# Shaping a nanobody against a Corynebacterium DUF5318 protein

The target is a DUF5318 domain-containing protein from Corynebacterium, and the sequence used here may be just one domain of it.

Target sequence: MQYQNEISHQLARRQTLRQFRAGLVQKDTICDAEFILVTASKYHGHLADYPCPICGSEDLRVVLWVYGDEIGRAAGSARSEEEIEQLVKNGRQATVHTVEVCPTCKWNHLLKAETATAS

Starting nanobody (VHH): QVQLVESGGGLVQPGGSLRLSCAASGFSFFLYPMNWVRQPPGKGLEWVSDINQDGNKKTYVDSVEGRFTIIRDNDKKMVYLQMTSLKTEDTAVYYCAKDLFPGGSREFDHEGQGTQVTVSS

Backbone model:
């Protein structure tokens, strides 16, 4: 499996965090993760290597969310890399969003978007 | 709570241009396809356009294709509708709408208060 067309959202993440620390945005406007994202992160995600940038929780998780017309009913769901590899077999493509989410405070942010294809 | 706030409407002559904006909050915006719908005077709601989560697949109702462009910014939680070559039949209240499911269904669970677009000579 091969990723291409990466769009990084790290600069936007850093800017949002700067605004929060400066008091320019309220916690409730950035800590708005829905139950579906929090739940998916617990069952289909993994712990991040770093704490939640808002509340310091060590439970911050990273989860992969897939989209695309070529993957049928899997579109709009959380998937492992192994599952994504199976979805893109035989020349299919999927958009993969890498998302961080804090189950404690509900911080969430898109880290990057990529296109997954078969090797 | 889910909030969608539209702006950027106004009065414009035929052939003119406007850019509508929609600010979203209260949900994981990047998980959902987003839509514009409109309500012309005395008529029901008409679907206008949608955009997928990544912003790279866009569809339009035939009457606006080639004239309108939908855009999203997942970092700013914004949806836009860039309108050009406006016609009097484009006169309507325009609403930004959140799809009910991340997989997309064009079944909307939330929409904003709308922004009025009036195209008049």
């Amino acid at each position: 499996m091969q990723y291409q067309n990466e769009i990084s959202h790290q600069l936007a993440r850093r800017q949002t965090l700067r605004q929060f620390r400066a008091g320019l945005v309220q916690k409730d406007t950035i800590c708005d993760a829905e139950f579906i994202l929090v739940t998916a992160s617990k069952y289909h995600g993994h712990l991040a290597d770093y704490p939640c940038p808002i509340c310091g929780s060590e439970d911050l998780r990273v989860v992969l969310w897939v989209y695309g017309d070529e993957i049928g009913r899997a579109a709009g769901s959380a998937r492992s890399e192994e599952e994504i590899e199976q979805l893109v077999k035989n020349g299919r493509q999927a958009t993969v969003h890498t998302v961080e989410v804090c189950p404690t405070c509900k911080w969430n942010h898109l880290l990057k978007a990529e296109t997954a294809t078969a090797s | 709570q889910v909030q969608l706030v539209e702006s950027g409407g106004g009065l414009v002559q035929p052939g003119g241009s406007l850019r509508l904006s929609c600010a979203a909050s209260g949900f994981s915006f990047f998980l959902y396809p987003m839509n514009w719908v409109r309500q012309p005077p005395g008529k029901g709601l008409e679907w206008v356009s949608d955009i997928n989560q990544d912003g790279n697949k866009k569809t339009y109702v035939d009457s606006v294709e080639g004239r309108f462009t939908i855009i999203r910014d997942n970092d700013k939680k914004m949806v836009y509708l860039q309108m050009t070559s406006l016609k009097t039949e484009d006169t309507a209240v325009y609403y930004c709408a959140k799809d009910l499911f991340p997989g997309g269904s064009r079944e909307f669970d939330h929409e904003g208060q709308g922004t009025q677009v009036t195209v008049s000579s």

Numbering runs sequentially along each chain, without an antibody scheme. The target's site combines an acidic loop carrying D32 and E34, the helical residues I36 and L37, and strands presenting W65, Y67, T95, H97, V99 and L110. Other loop positions contribute D69 and G76.

All structures are computed, and each outcome is a predicted shift in binding that has not been measured. Every round alters the working design, meaning the best nanobody so far, and all substitutions are in the binder.

## 1. Y32N and N56Y

What happens when Y32N removes a tyrosine from the first binding loop, CDR1, while N56Y adds one to CDR2? The pair is predicted to be damaging. Binder Y32 normally hydrogen-bonds to target E34 and rests against it, whereas N56 only grazes target T95. The variant cannot be placed reliably. Asparagine may be too short to do the tyrosine's job, but either substitution could be responsible.

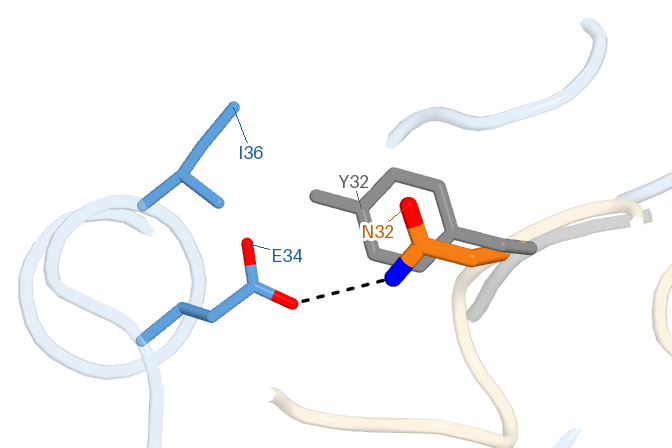
Y32N beside target E34 and I36, with the old side chain gray, the new one orange and target residues blue. Here and below, any dashes link polar atoms that lie close in one sampled model; a bond that most other predictions lack is treated as absent in the text.

## 2. R106G

Does stripping an arginine from CDR3 with R106G matter? It is predicted to be tolerated, with essentially no change. Neither residue holds a lasting contact with the target. A hydrogen bond appears between binder D54 and target H97 without a clear benefit, so the starting nanobody remains the working design.

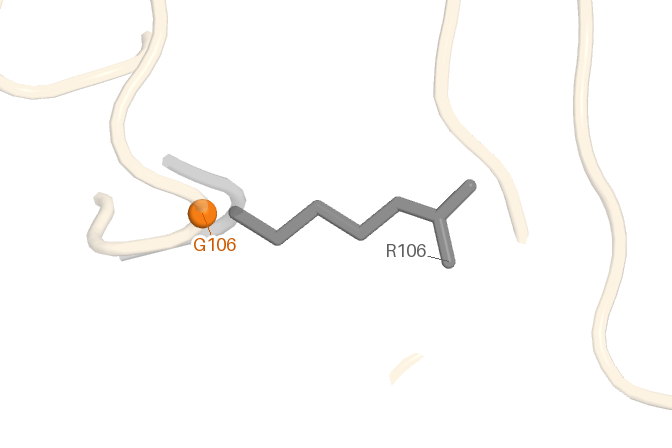
R106G, with no target residue near enough to draw.

## 3. L31P

How does CDR1 respond to L31P? The calculation strongly disfavors it. Binder L31 lies against target W65, a natural pairing of a hydrophobic side chain with an aromatic ring. With proline, the binding arrangement becomes uncertain. Proline has less reach, restricts the backbone and lacks an amide hydrogen, any of which could unsettle this loop.

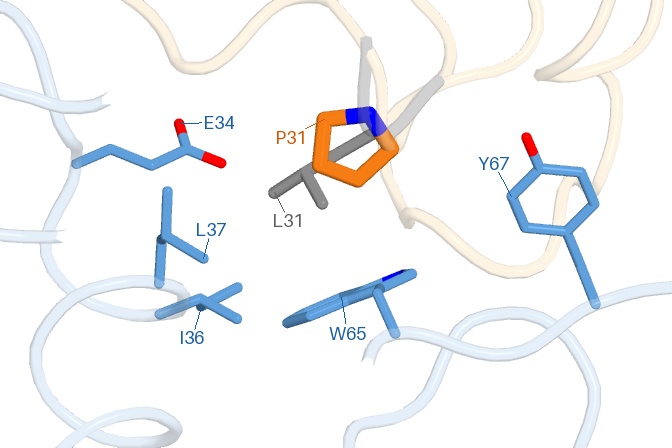
L31P among target E34, I36, L37, W65 and Y67.

## 4. S28L and P102I

What about two branched hydrophobic residues, S28L in CDR1 and P102I in CDR3? Together they are predicted to be very damaging. In the working design, S28 hydrogen-bonds to the backbone of target E34, and P102 nestles against target I36 and G76. Leucine has no hydroxyl to offer, and isoleucine lacks proline's ring constraint. Both are plausible costs, though there is no dependable model of this complex to check.

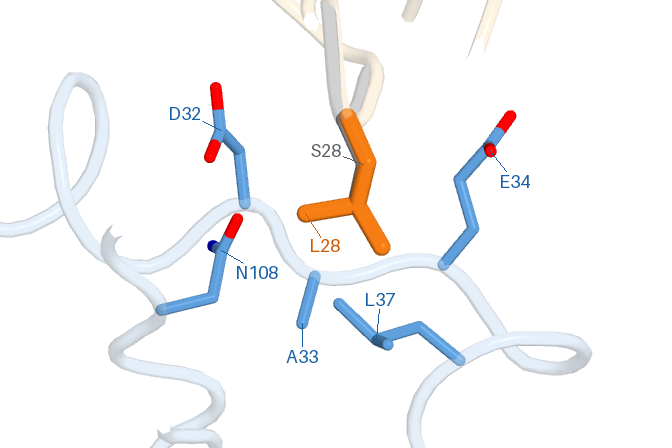
S28L near target D32, E34 and N108, with the variant laid onto the earlier design's pose.

## 5. S28D and P102T

How do polar residues fare at those positions, as S28D and P102T? This pair is also heavily disfavored by the calculation, and its placement is again unresolved. Aspartate would bring negative charge toward target D32 and E34, which may repel it, while threonine may fit poorly where proline meets target I36 and G76.

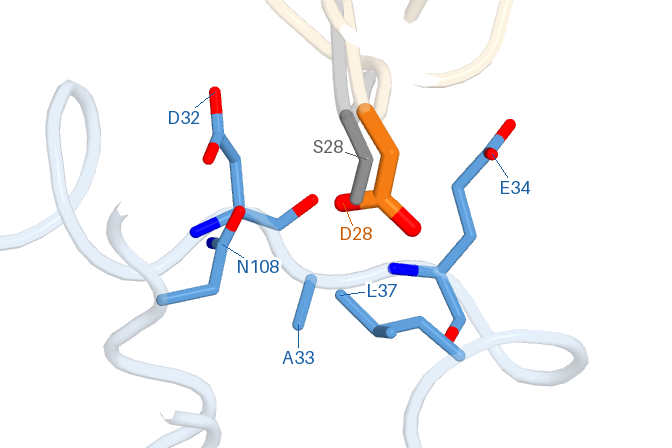
S28D near target D32, A33 and E34, superimposed on the earlier design's pose.

## 6. S28T, F30M and F101L

What follows from S28T and F30M in CDR1, together with F101L in CDR3? The combination is predicted to be advantageous and becomes the working design.

Binder T28 keeps serine's hydrogen bond to the backbone of target E34 and adds one to the backbone of D32. It also presses against E34 and bonds to it through its own backbone. Threonine's hydroxyl and extra methyl seem well matched to this loop. Binder F30 lay against target V99, N108 and H109; the flexible M30 keeps the first two and makes a backbone hydrogen bond to target Y67. Position 101 has no stable contact either way. This round alone cannot divide the credit.

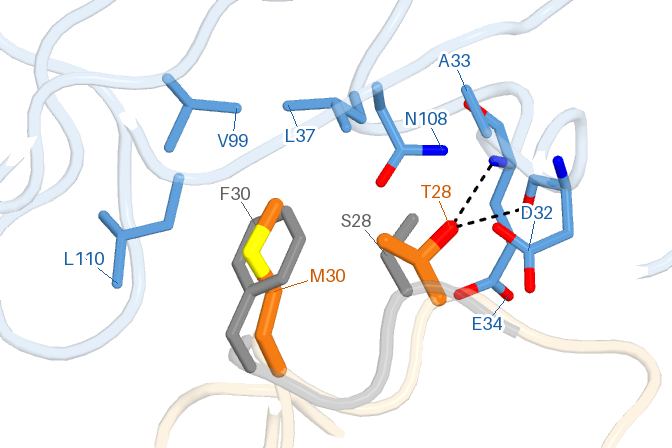
F30M and S28T with target D32, E34, V99, N108 and L110.

## 7. P33G

What does exchanging rigid proline for flexible glycine, P33G, do at the end of CDR1? The calculation favors it, and it is carried forward. Neither residue engages the target steadily, but nearby contacts shift. Binder T28 gains another hydrogen bond to target E34, and the backbone bond to target Y67 passes from binder M30 to L31. Binder K57 loses its packing against target D69 while keeping their salt bridge. Glycine probably lets the loop settle differently against the site.

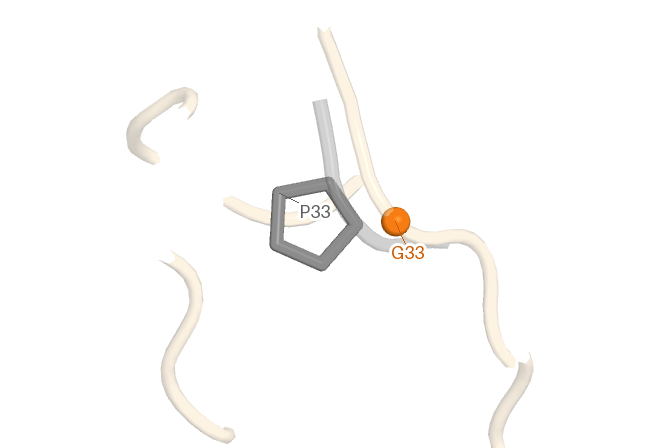
P33G, with no target residue within drawing range.

## 8. Y32R, P102H and G103Y

How does the interface take Y32R in CDR1, along with P102H and G103Y in CDR3? The set is predicted to be severely damaging. Binder R32 forms a salt bridge with target E34, replacing tyrosine's hydrogen bond and packing. H102 loses proline's contact with target G76, and Y103 finds no steady partner where glycine brushed target A75 and G76. The hydrogen bonds from binder L31 to target Y67 and binder D54 to target H97 also disappear. A new charge pair need not make up for losses elsewhere.

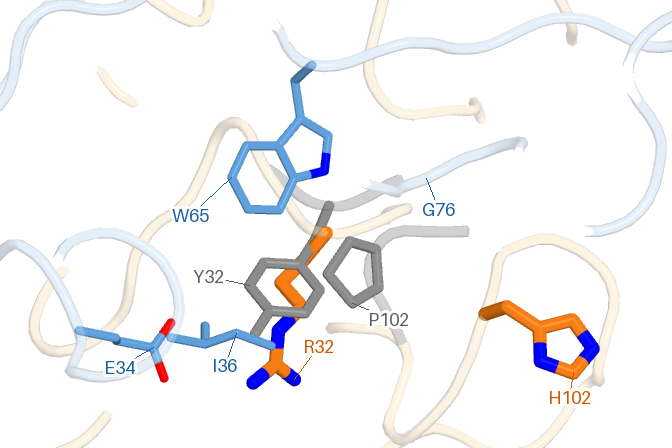
Y32R and P102H with target E34, I36, W65 and G76.

## 9. Y32N and P102M

What if Y32N is paired with P102M? The calculation disfavors this by a wide margin. The substitutions remove the binder's ring against target E34 and its proline against target G76. No trustworthy arrangement emerges, so the contacts cannot say which matters more.

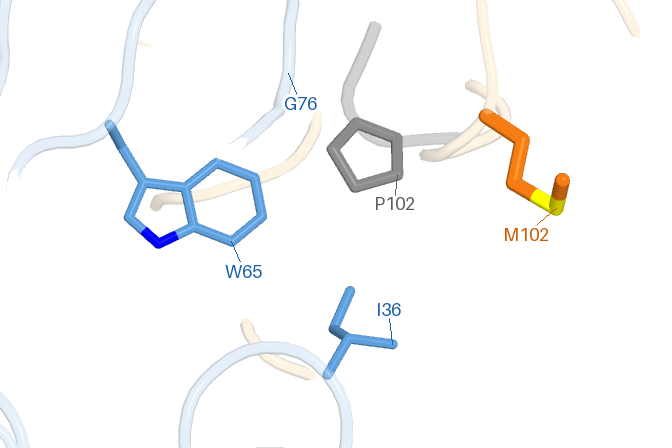
P102M near target I36, W65 and G76, overlaid on the earlier design's pose.

## 10. L31A and Q53W

What comes of shrinking a CDR1 side chain with L31A and enlarging a CDR2 one with Q53W? The predicted damage is large. Binder L31 now sits against target I36 and W65, while Q53 leans on target Y67. Alanine would probably leave a gap and tryptophan might crowd its neighbors, although the variant's position is too uncertain to confirm either.

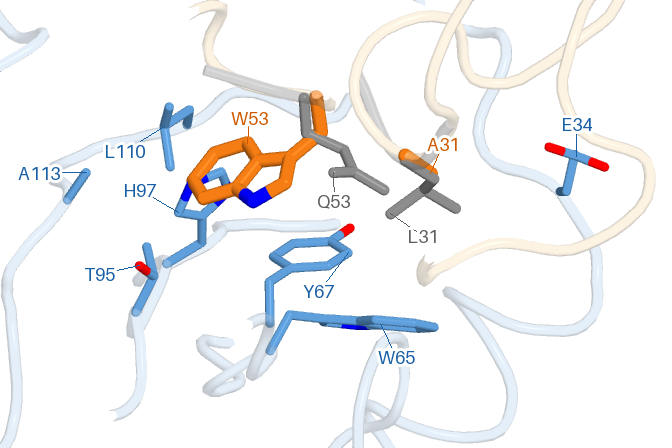
L31A and Q53W near target W65, Y67, T95 and H97, laid onto the earlier design's pose.

## 11. L31I and P102Q

How does leucine's isomer perform when L31I accompanies P102Q? The pair is strongly disfavored by the calculation. Binder I31 only skims target I36 and Y67, without leucine's packing on W65 or its backbone bond to Y67. Binder Q102 has no lasting contact to replace proline's with target G76, and binder T28 and D54 each lose a hydrogen bond. Branching closer to the backbone may spoil the fit at 31, but P102Q could also account for the result.

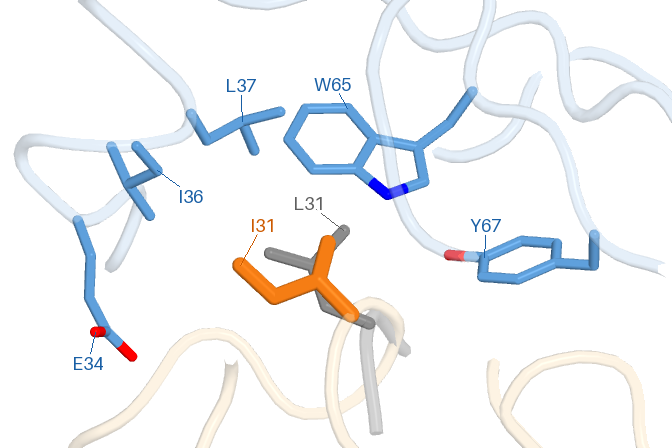
L31I among target E34, I36, L37, W65 and Y67.

## 12. L100K and R106G

What is the effect of relocating a positive charge within CDR3 through L100K and R106G? It is predicted to be advantageous, and both substitutions join the working design. Neither position touches the target consistently, before or after. Elsewhere, binder F27 comes to rest on target E34, and binder M30 leaves target N108. R106G alone made little difference in an earlier design, which hints at a role for lysine or the combination. The contacts offer no direct explanation.

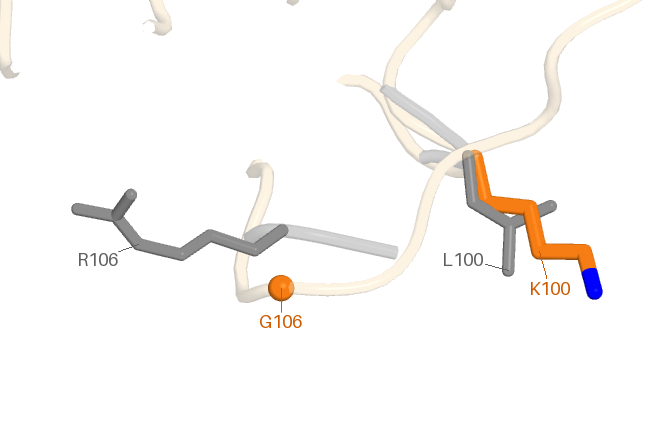
L100K and R106G, with no target residue close enough to show.

## 13. Q53Y

What does an aromatic ring bring to CDR2 as Q53Y? The calculation sharply disfavors it. Binder Y53 keeps glutamine's contact with target Y67 and adds H97, and binder P102 reaches target W65, while binder F27 slips off target E34. These changes do not readily explain so large a penalty. The ring may nudge the binder out of its preferred seating.

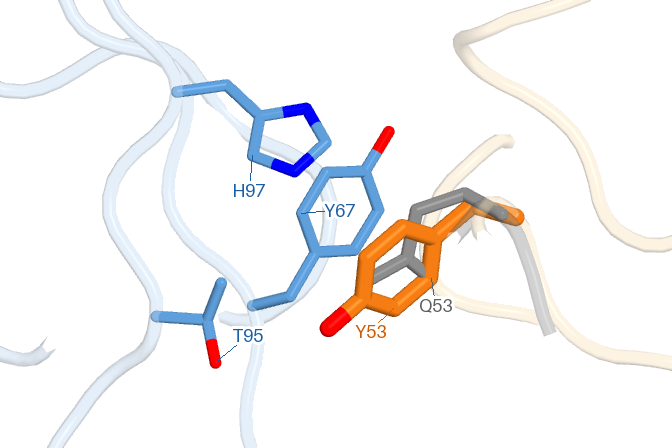
Q53Y beside target Y67, T95 and H97.

## 14. F27R, L31F and D54N

Where do F27R and L31F in CDR1 lead when combined with D54N in CDR2? They are predicted to be highly damaging. All three replace engaged residues: binder F27 lies on target E34, L31 fits against target I36 and W65, and D54 hydrogen-bonds to target H97. The new complex cannot be modelled with confidence. Phenylalanine may be too bulky at 31, but its effect is not isolated.

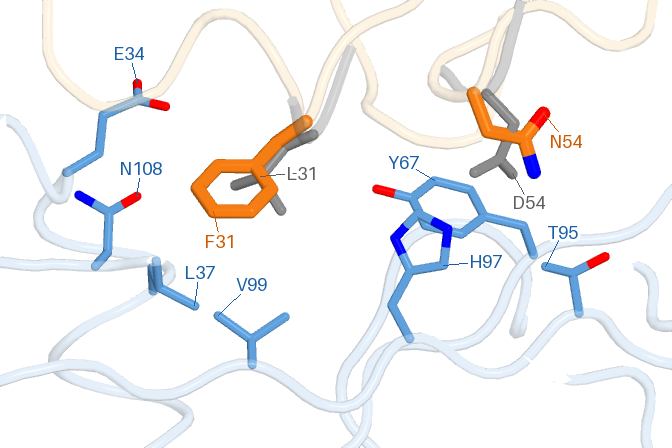
L31F and D54N near target L37, Y67, T95 and H97, superimposed on the earlier design's pose.

## 15. D54T, K57N and G103Q

What happens when D54T and K57N remove two CDR2 charges and G103Q adds a CDR3 side chain? The trio is disfavored by the calculation. Binder T54 trades the hydrogen bond to target H97 for packing against Y67, T95 and H97. Binder N57 replaces the salt bridge to target D69 with a hydrogen bond, and Q103, like glycine, only brushes target A75 and G76. Binder L31 also loses its backbone bond to target Y67. The original charged residues may suit these partners better.

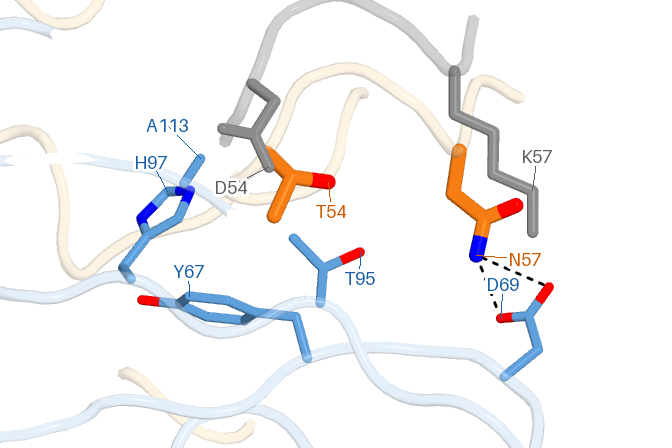
D54T and K57N with target Y67, D69, T95 and H97.

## 16. D54N and K57R

How do the chemically close substitutions D54N and K57R compare with the working design? They are predicted to be very damaging. Binder R57 preserves the salt bridge with target D69 and adds packing, while N54 rests against target T95 and H97 without aspartate's hydrogen bond. Binder F27 loses target E34, and binder L31 loses its bond to target Y67. Losing the acid at 54 is a possible cause, though arginine's larger head could also shift the fit.

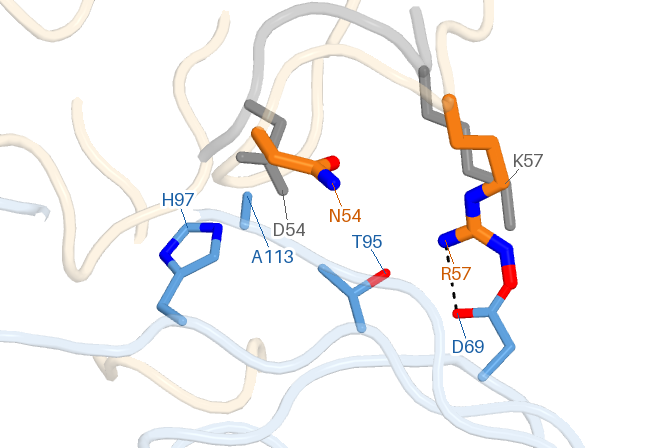
D54N and K57R with target D69, T95, H97 and A113.

## 17. M30F

What does restoring the original CDR1 phenylalanine with M30F do? The calculation disfavors it. Both side chains lie against target V99 and L110, but with phenylalanine, binder T28 loses its hydrogen bond to the backbone of target D32. This single substitution supports methionine, perhaps because it fills the hydrophobic patch without displacing the neighboring part of the loop.

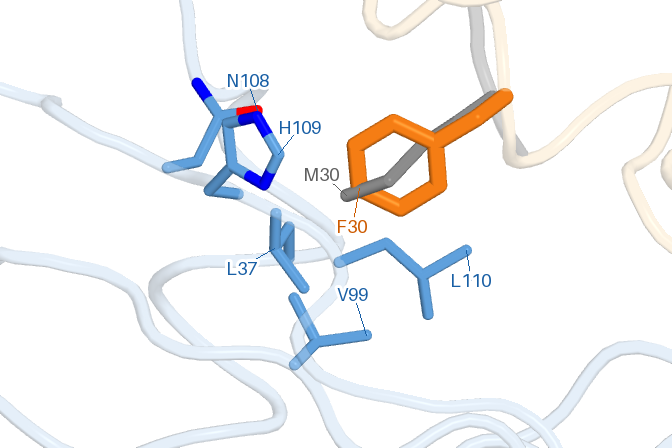
M30F among target L37, V99, N108, H109 and L110.

## 18. T28S, M30F and F108I

What results when M30F comes with T28S in CDR1 and F108I in CDR3? The set is strongly disfavored by the calculation. Binder S28 retains a backbone bond to target E34 and gains a hydrogen bond to target N108, but lacks threonine's other links to D32 and E34. Binder F30 spreads from target V99 and L110 onto N108 and H109, and binder F27 leaves target E34. Binder position 108 has no stable contact in either form. A thinner network at the acidic loop is a likely contributor, though F108I could act indirectly.

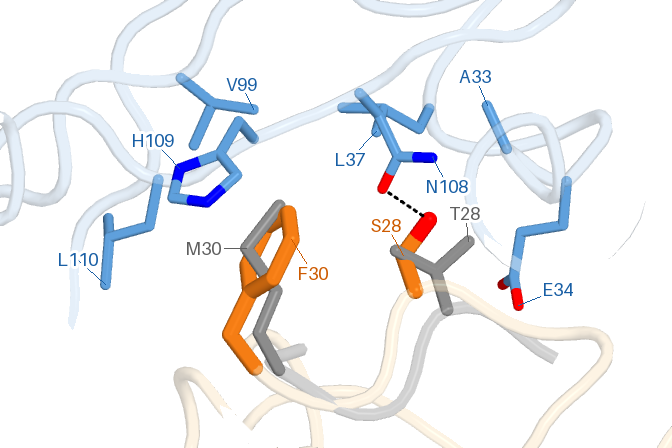
M30F and T28S with target E34, V99, N108, H109 and L110.

## The resulting design

The best design is the one from round 12, carrying S28T, F30M, P33G, L100K, F101L and R106G. The calculation favors it far above the starting nanobody, and its interface is predicted with confidence.

Final sequence: QVQLVESGGGLVQPGGSLRLSCAASGFTFMLYGMNWVRQPPGKGLEWVSDINQDGNKKTYVDSVEGRFTIIRDNDKKMVYLQMTSLKTEDTAVYYCAKDKLPGGSGEFDHEGQGTQVTVSS

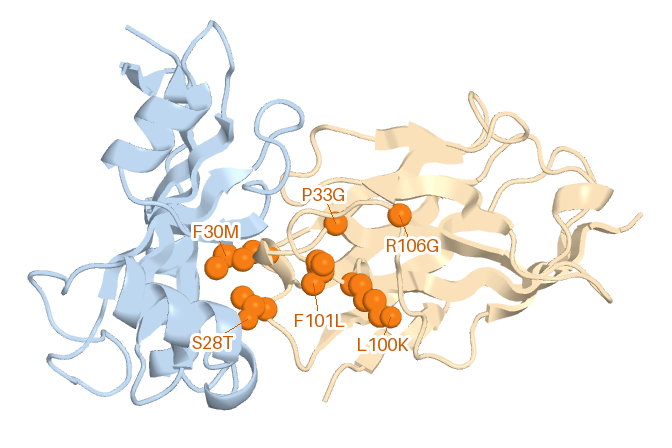
The whole final complex, with the target pale blue, the binder pale orange and side chains that differ from the start as orange spheres.

## What this target wants from a binder

The predictions favor an interface centered on CDR1. At the target's acidic loop, they prefer a small hydroxyl-bearing residue, binder T28, bonding to D32 and E34, with the binder's aromatic F27 and Y32 against E34. On the hydrophobic surface, they favor flexible M30 against target V99 and L110, and L31 against target I36 and W65. Glycine at binder position 33 appears to help indirectly.

Around this core, the favored binder keeps Q53 on target Y67, acidic D54 at target H97 and compact P102 against target I36 and G76. Its K57 and K77 form salt bridges with target D69 and D32, respectively.

The predictions argue most directly against proline at binder position 31, tyrosine at 53 and phenylalanine at 30. Every variant replacing binder Y32, D54, K57 or P102 is also disfavored, though always alongside other substitutions. Above all, they favor preserving the fit of CDR1 over adding bulk for extra contacts.